A nanobody against a DUF465 domain-containing protein

This site on the DUF465 domain-containing protein from Hyphomonas is a mostly helical surface where alanines and larger hydrophobic side chains lie among charged and polar ones. A binder must cover the nonpolar patches while leaving nearby charges with water or a partner.

Target sequence: MPPSFQVLIGEFPEAFERILELESVDPDFARLAREYDSINAALQLFETSIDPMPASHQMDLRRRKTYLKHKISTRLAA

Starting binder, a 119-residue nanobody (VHH): QVQLQESGGGLVQAGGSLRLSCAASGSTSSIFVVGWYRQAPGKLRELVAAIYTGGYTYYADSVKGRFTISRDNAKNTVYLQMNSLKAEDTAVYYCNAKSKIGGRFYSYWGQGTQVTVSS

This is the structural model for those sequences.
């Protein structure tokens, strides 16, 4: 079963069908999408739990998220 | 439910190397991050390294350049390669996996493996 795409679809709602197509045919895009979902899960857990994450780790994840969002946006526009 | 089994700890001289393994079993498909933590006597448990689904990795500053986290998906196993070991790396090392199922988060811990670095 593929990872949840709720965050991606929420951020690119007009690209729903394109996201599904690229994940099925492009292994590099599928890897980007899975990483994006896993990073968002980690950030969501930090925001909603008492399980602390070191500040340096949280900052690294937010930077990585910004990078991945840009790469995914570029792939969706192509 | 996820079960984690650490292995590979032991006694090693400073400057030496060890490789820790964390074998996961059970409902592993929803795991989104696996981390190695360590706890020395009298100290708080600290995150050492983590690997995310898709391959992104994180390292604590104290181990960057010396430790490498990796994953073999076919074996459901995460490794921590520890090189250039120092006395301050002495600790019990714990594997942790986090999963998200139906909007809920779950956290699973192994039993720990002792790493002792002698001078």
């Amino acid at each position: 079963m593929p990872p949840s795409f709720q965050v991606l679809i929420g951020e690119f709602p007009e690209a729903f069908e394109r996201i599904l197509e690229l994940e099925s045919v492009d292994p590099d895009f599928a890897r980007l999408a899975r990483e994006y979902d896993s990073i968002n899960a980690a950030l969501q857990l930090f925001e909603t739990s008492i399980d602390p994450m070191p500040a340096s780790h949280q900052m690294d994840l937010r930077r990585r998220k910004t990078y991945l969002k840009h790469k995914i946006s570029t792939r969706l526009a192509a | 439910q996820v079960q984690l089994q650490e292995s590979g700890g032991g006694l090693v001289q400073a400057g030496g190397s060890l490789r820790l393994s964390c074998a996961a079993s059970g409902s592993t498909s929803s795991i989104f991050v696996v981390g190695w933590y360590r706890q020395a006597p009298g100290k708080l448990r600290e995150l050492v390294a983590a690997i995310y689904t898709g391959g992104y990795t994180y390292y604590a500053d104290s181990v960057k350049g010396r430790f490498t986290i990796s994953r073999d998906n076919a074996k459901n196993t995460v490794y921590l390669q520890m090189n250039s070991l120092k006395a301050e790396d002495t600790a019990v090392y714990y594997c942790n996996a986090k999963s998200k199922i139906g909007g809920r988060f779950y956290s699973y811990w192994g039993q720990g493996t002792q790493v002792t670095v002698s001078s």

All structures and outcomes here are computed predictions, and no binding has been measured. Numbering is sequential along each chain and follows no antibody scheme. Each variant is built on the best design so far, the incumbent. Residues are the binder's unless assigned to the target.

At the start, F32 in CDR1 lies against target S38, A41 and A42. In CDR2, Y52, Y56 and Y58 cover a region including target I39, H57 and L61. In CDR3, K98, K100 and F105 meet target A41, Q44, L45 and D51.

1. Problem: Which direction does predicted binding move with F32M? Solution: Downward. The F32 ring rests on target S38, A41 and A42, whereas the methionine variant cannot be placed reliably. A flat ring may cover these small residues better than a flexible chain does, at least in this background.

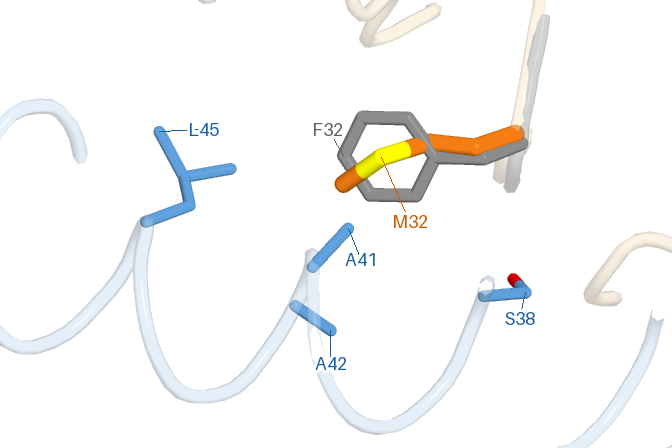
F32M near target S38, A41 and A42, with the old side chain gray, the new one orange and target residues blue. Throughout, dashed lines are the polar contacts of just the one model drawn; only those that persist from model to model count as bonds in the text.

2. Problem: Do F32Y, K98R and S99T improve complementarity with the target? Solution: No, predicted binding worsens. Tyrosine adds a hydroxyl near the target's alanines, and arginine enlarges the side chain that forms a salt bridge with target D51. S99 has no steady contact to lose. The variant's binding mode is uncertain, and no single substitution can be blamed.

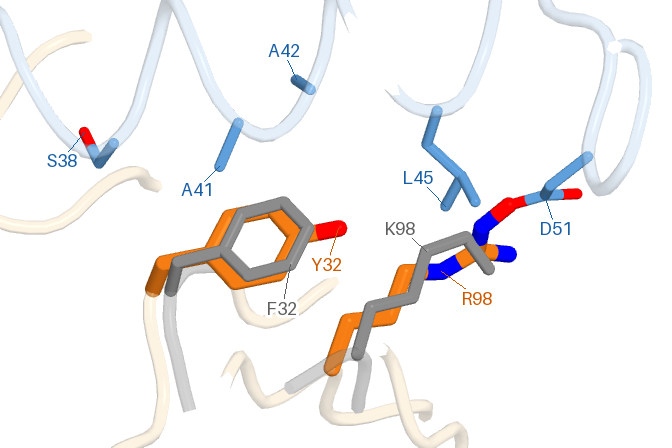
F32Y and K98R with target S38, A41, A42, L45 and D51.

3. Problem: Would swapping the incumbent for the A50L, G54I, F105L variant improve the design? Solution: No, a setback is predicted, with no dependable pose. In CDR2, A50 has no lasting contact and G54 only grazes target R31 and E35, so added bulk may disturb the loop itself. Leucine also replaces the ring lying on target A41, Q44 and L45.

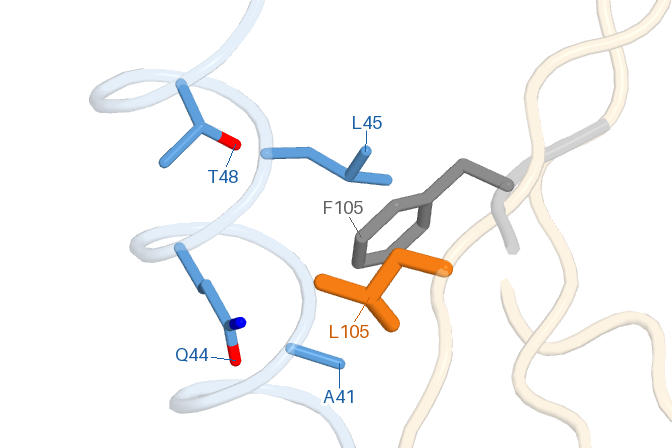
F105L with target A41, Q44 and L45.

4. Problem: Is the Y52W, Y58H, K98R variant a stronger binder than the incumbent? Solution: No, it is predicted to be far weaker. Y52 hydrogen-bonds to target H57, Y58 to target S56, and K98 pairs with target D51. Reshaping all three may disrupt these directional interactions, though the new contacts are unresolved.

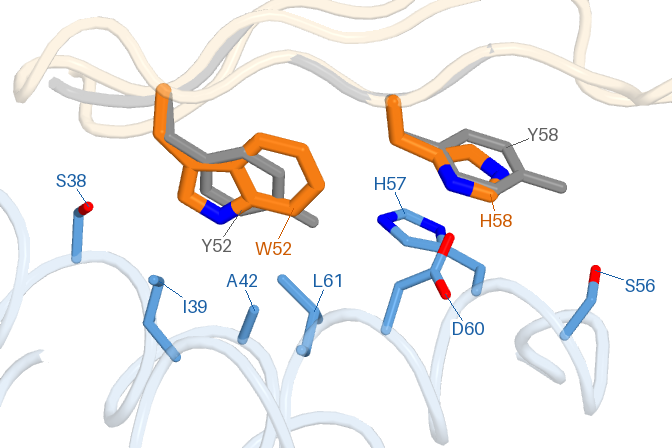
Y52W and Y58H overlaid on the earlier pose, near target S56, H57 and L61.

5. Problem: Does Y56R compromise predicted binding? Solution: Yes, severely. Y56 lies against target E35, I39, L61 and R64, and the arginine variant finds no convincing placement. Although arginine could pair with the glutamate, it probably covers the hydrophobic residues poorly and brings positive charge close to target R64.

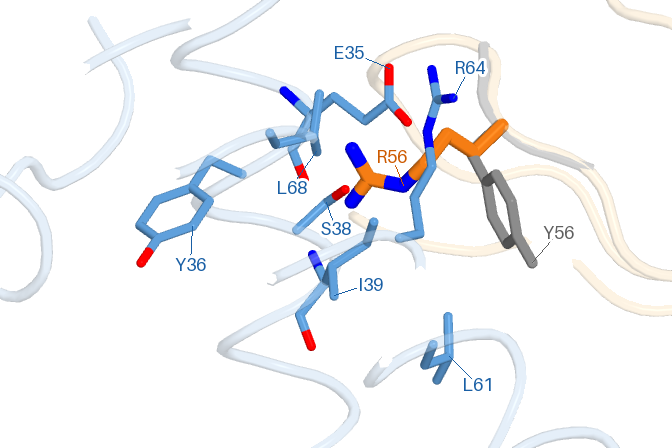
Y56R overlaid on the earlier pose, near target E35, I39, L61 and R64.

6. Problem: Which way does predicted binding move with Y56F, Y58S and K98V? Solution: Upward, and all three enter the incumbent. F56 keeps the ring on target I39, L61 and R64, exchanging contact with target E35 for D60. S58 hydrogen-bonds to target H57 in place of target S56. V98 retains target L45 but gives up the salt bridge. Elsewhere, A60 gains a backbone hydrogen bond to target H57, while Y52 loses its bond to that histidine and shifts from target S38 to I39. The smaller serine may allow a closer approach, but its contribution is not isolated.

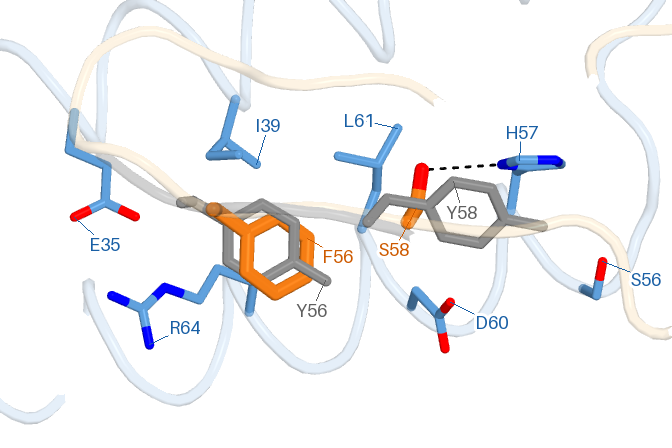
Y56F and Y58S with target I39, H57, D60, L61 and R64.

7. Problem: Does F56T improve the fit to the target? Solution: No, modelled binding worsens sharply, and the pose becomes uncertain. F56 spans target I39, D60, L61 and R64, a surface that the short, polar threonine probably cannot cover.

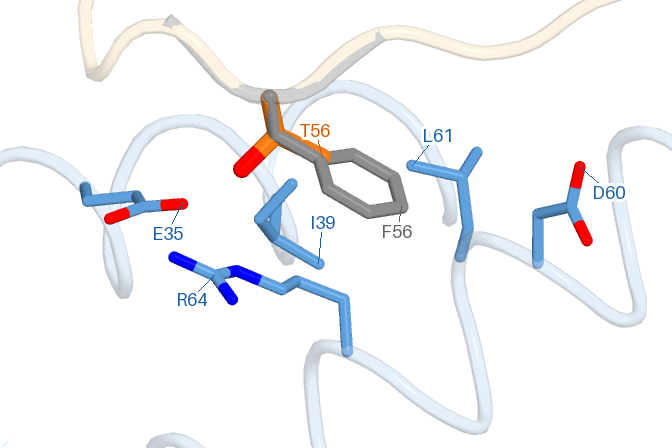
F56T overlaid on the earlier pose, near target I39, D60, L61 and R64.

8. Problem: Would adopting F32M, T53V and K100R improve the design? Solution: Yes, an improvement is predicted, and this becomes the incumbent. M32 still covers target A41 and A42. V53 touches target S38 without the earlier backbone hydrogen bond. R100 trades a hydrogen bond to target Q44 for a salt bridge with target D37 and contact with target A41. L47 and Y52 also reach target F46, and L44 reaches target P52, although F56 leaves target I39. Since F32M alone hurts the starting design, its companions or the changed background probably compensate.

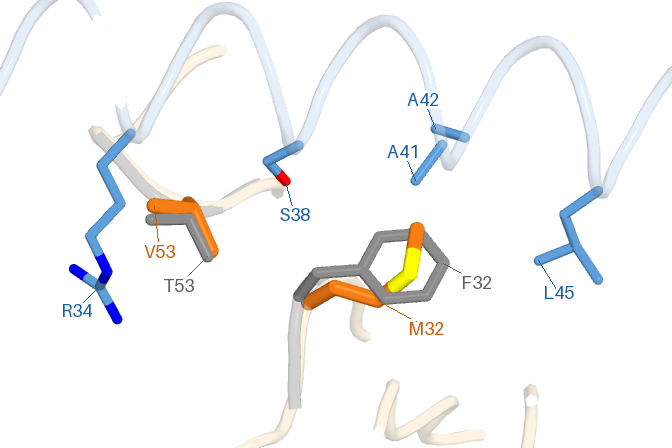
F32M and T53V with target R34, S38, A41 and A42.

9. Problem: Is the Y52F variant a stronger binder than the incumbent? Solution: No, it is expected to be much weaker, and its placement is unreliable. Y52 sits among target I39, A42, F46 and L61, which would seem to suit phenylalanine. The deleted hydroxyl has no hydrogen bond to the target in the incumbent, so the contacts do not explain this loss.

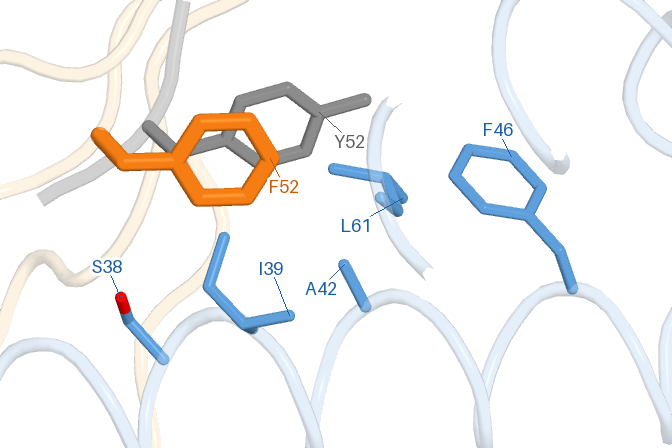
Y52F with target I39, A42, F46 and L61.

10. Problem: Do F56A, Y59L and F105Y compromise predicted binding? Solution: Yes, greatly, and no clear pose emerges. Alanine removes the ring covering target D60, L61 and R64, a plausible cause given F56T. However, Y59L alters a CDR2 residue whose backbone bonds to target S56, and F105Y adds a hydroxyl near target Q44 and L45, so either may contribute.

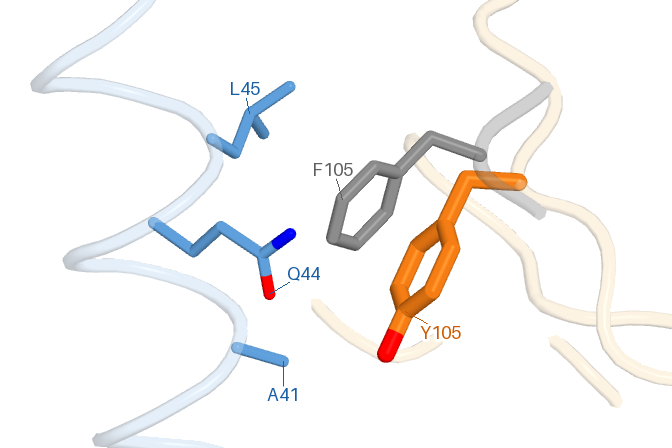
F105Y overlaid on the earlier pose, near target A41, Q44 and L45.

11. Problem: In which direction do V53S, R100L and F105L move predicted binding? Solution: Steeply downward. Serine offers target S38 less nonpolar surface, L100 cannot form the salt bridge with target D37, and L105 reshapes the contact beside target L45. The lost charge pair is a reasonable suspect, but the variant has no trustworthy pose to check.

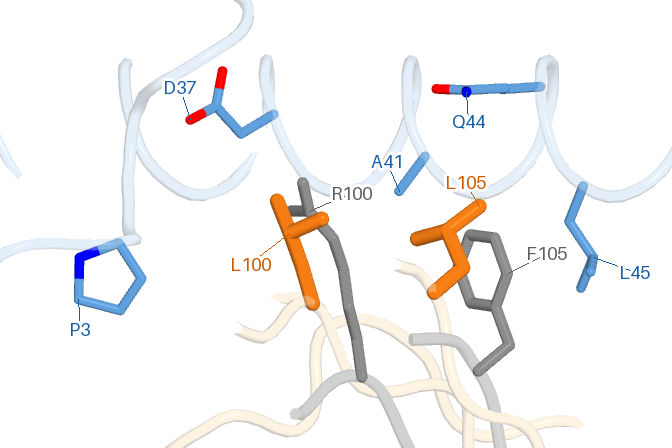
F105L and R100L with target D37, A41, Q44 and L45.

12. Problem: Do V33F, S58Y and Y59W improve complementarity at the interface? Solution: No, computed binding is far worse. V33 in CDR1 only brushes target L45, while F33 reaches target A42 and F46. Yet Y58 loses the hydrogen bond to target H57, W59 loses the backbone bond to target S56, and framework contacts with target F46 and P52 disappear. Although Y52 regains its bond to target H57, the added bulk seems to unseat the wider interface.

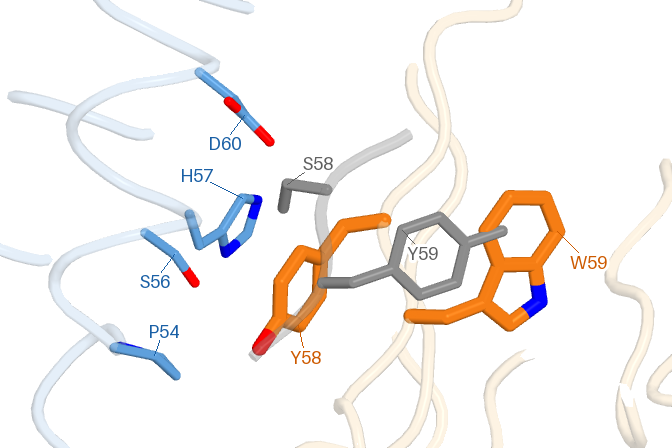
S58Y and Y59W with target P54, S56, H57 and D60.

13. Problem: Would replacing the incumbent with the F105Y variant be an improvement? Solution: No, it is a large predicted setback. Y105 keeps target A41 and hydrogen-bonds to target Q44, but no longer packs against target Q44 or L45. L44 also loses target P52. The hydroxyl may impose a shift that costs more than its bond returns.

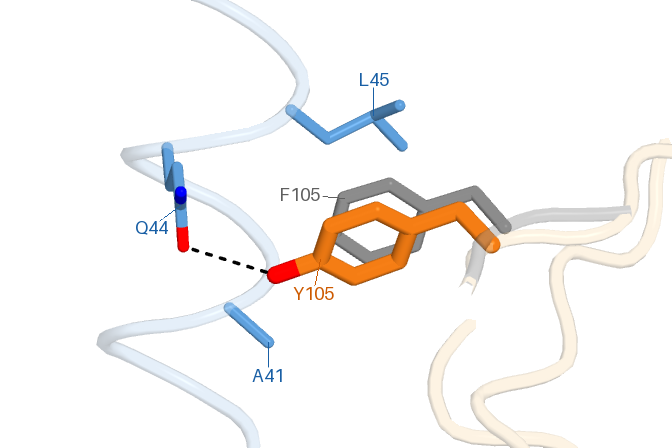
F105Y with target A41, Q44 and L45.

14. Problem: Does the F56E variant bind more strongly than the incumbent? Solution: No, far more weakly in the prediction, with no settled pose. Glutamate might pair with target R64, but it probably leaves target L61 poorly covered and repels target D60.

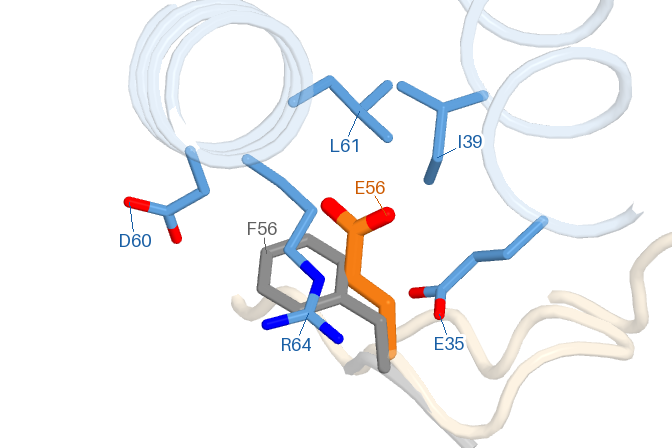
F56E overlaid on the earlier pose, near target D60, L61 and R64.

15. Problem: Do Y52I, Y59L and F105L compromise binding relative to the incumbent? Solution: Yes, predicted binding falls. I52 keeps target I39 and L61 and adds target S38, but loses target A42 and F46. L59 lacks the backbone bond to target S56, and L105 misses target L45. New backbone bonds from S29 and I31 to target R34 apparently do not make up the difference.

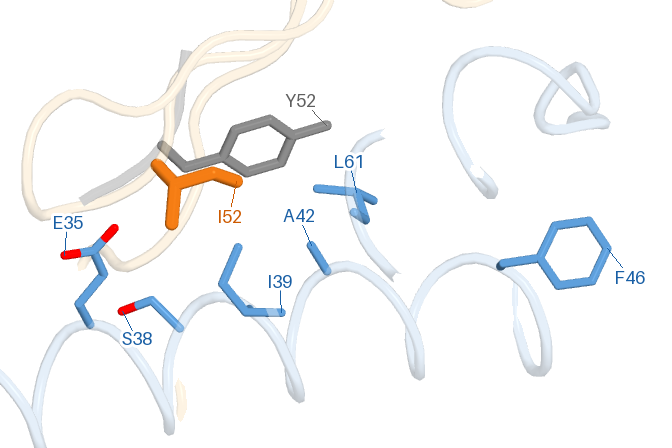
Y52I with target S38, I39, A42, F46 and L61.

16. Problem: Which direction does predicted binding move with F105N? Solution: Upward, so the substitution is kept. The ring's contacts with target A41, Q44 and L45 dwindle to a glancing touch on the alanine. Meanwhile, R100 adds packing against target D37, and M32 moves from target A42 to S38. A smaller polar residue may let CDR3 settle better, though the contacts at position 105 alone do not explain the gain.

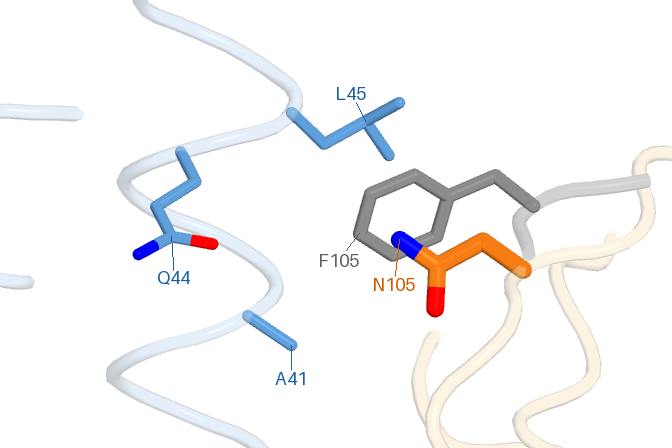
F105N with target A41, Q44 and L45.

The best design overall is variant 16, which carries F32M, T53V, Y56F, Y58S, K98V, K100R and F105N. It is predicted to bind far better than the start, with a confidently modelled interface.

Final sequence: QVQLQESGGGLVQAGGSLRLSCAASGSTSSIMVVGWYRQAPGKLRELVAAIYVGGFTSYADSVKGRFTISRDNAKNTVYLQMNSLKAEDTAVYYCNAVSRIGGRNYSYWGQGTQVTVSS

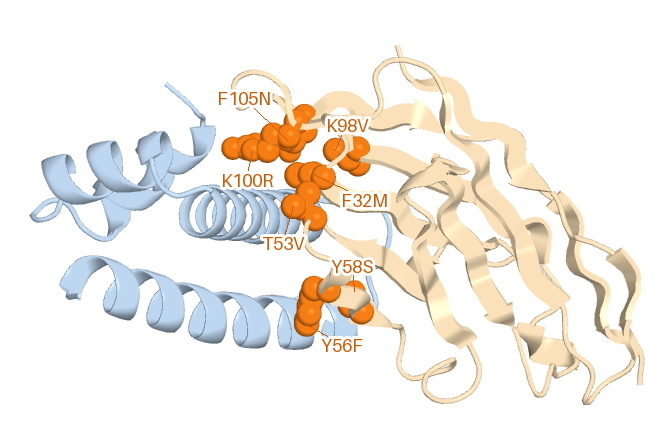
The final complex, with the target pale blue, the binder pale orange and side chains that differ from the start as orange spheres.

For this target, the predictions favor two aromatic anchors in CDR2: tyrosine at 52 against target I39, A42, F46 and L61, and phenylalanine at 56 over target D60, L61 and R64. They also favor a small hydrogen-bonding residue at 58 for target H57, arginine at 100 for target D37, and compact nonpolar residues at 53 and 98, although these gains come only in combinations. At 105, asparagine is preferred to either ring tried. Framework residues, including L44, L47 and A60, extend the interface across target F46, P52 and H57.

The predictions argue against short or charged side chains at 56, removal of the hydroxyl at 52, tyrosine at 105, and combined bulk at 33, 58 and 59.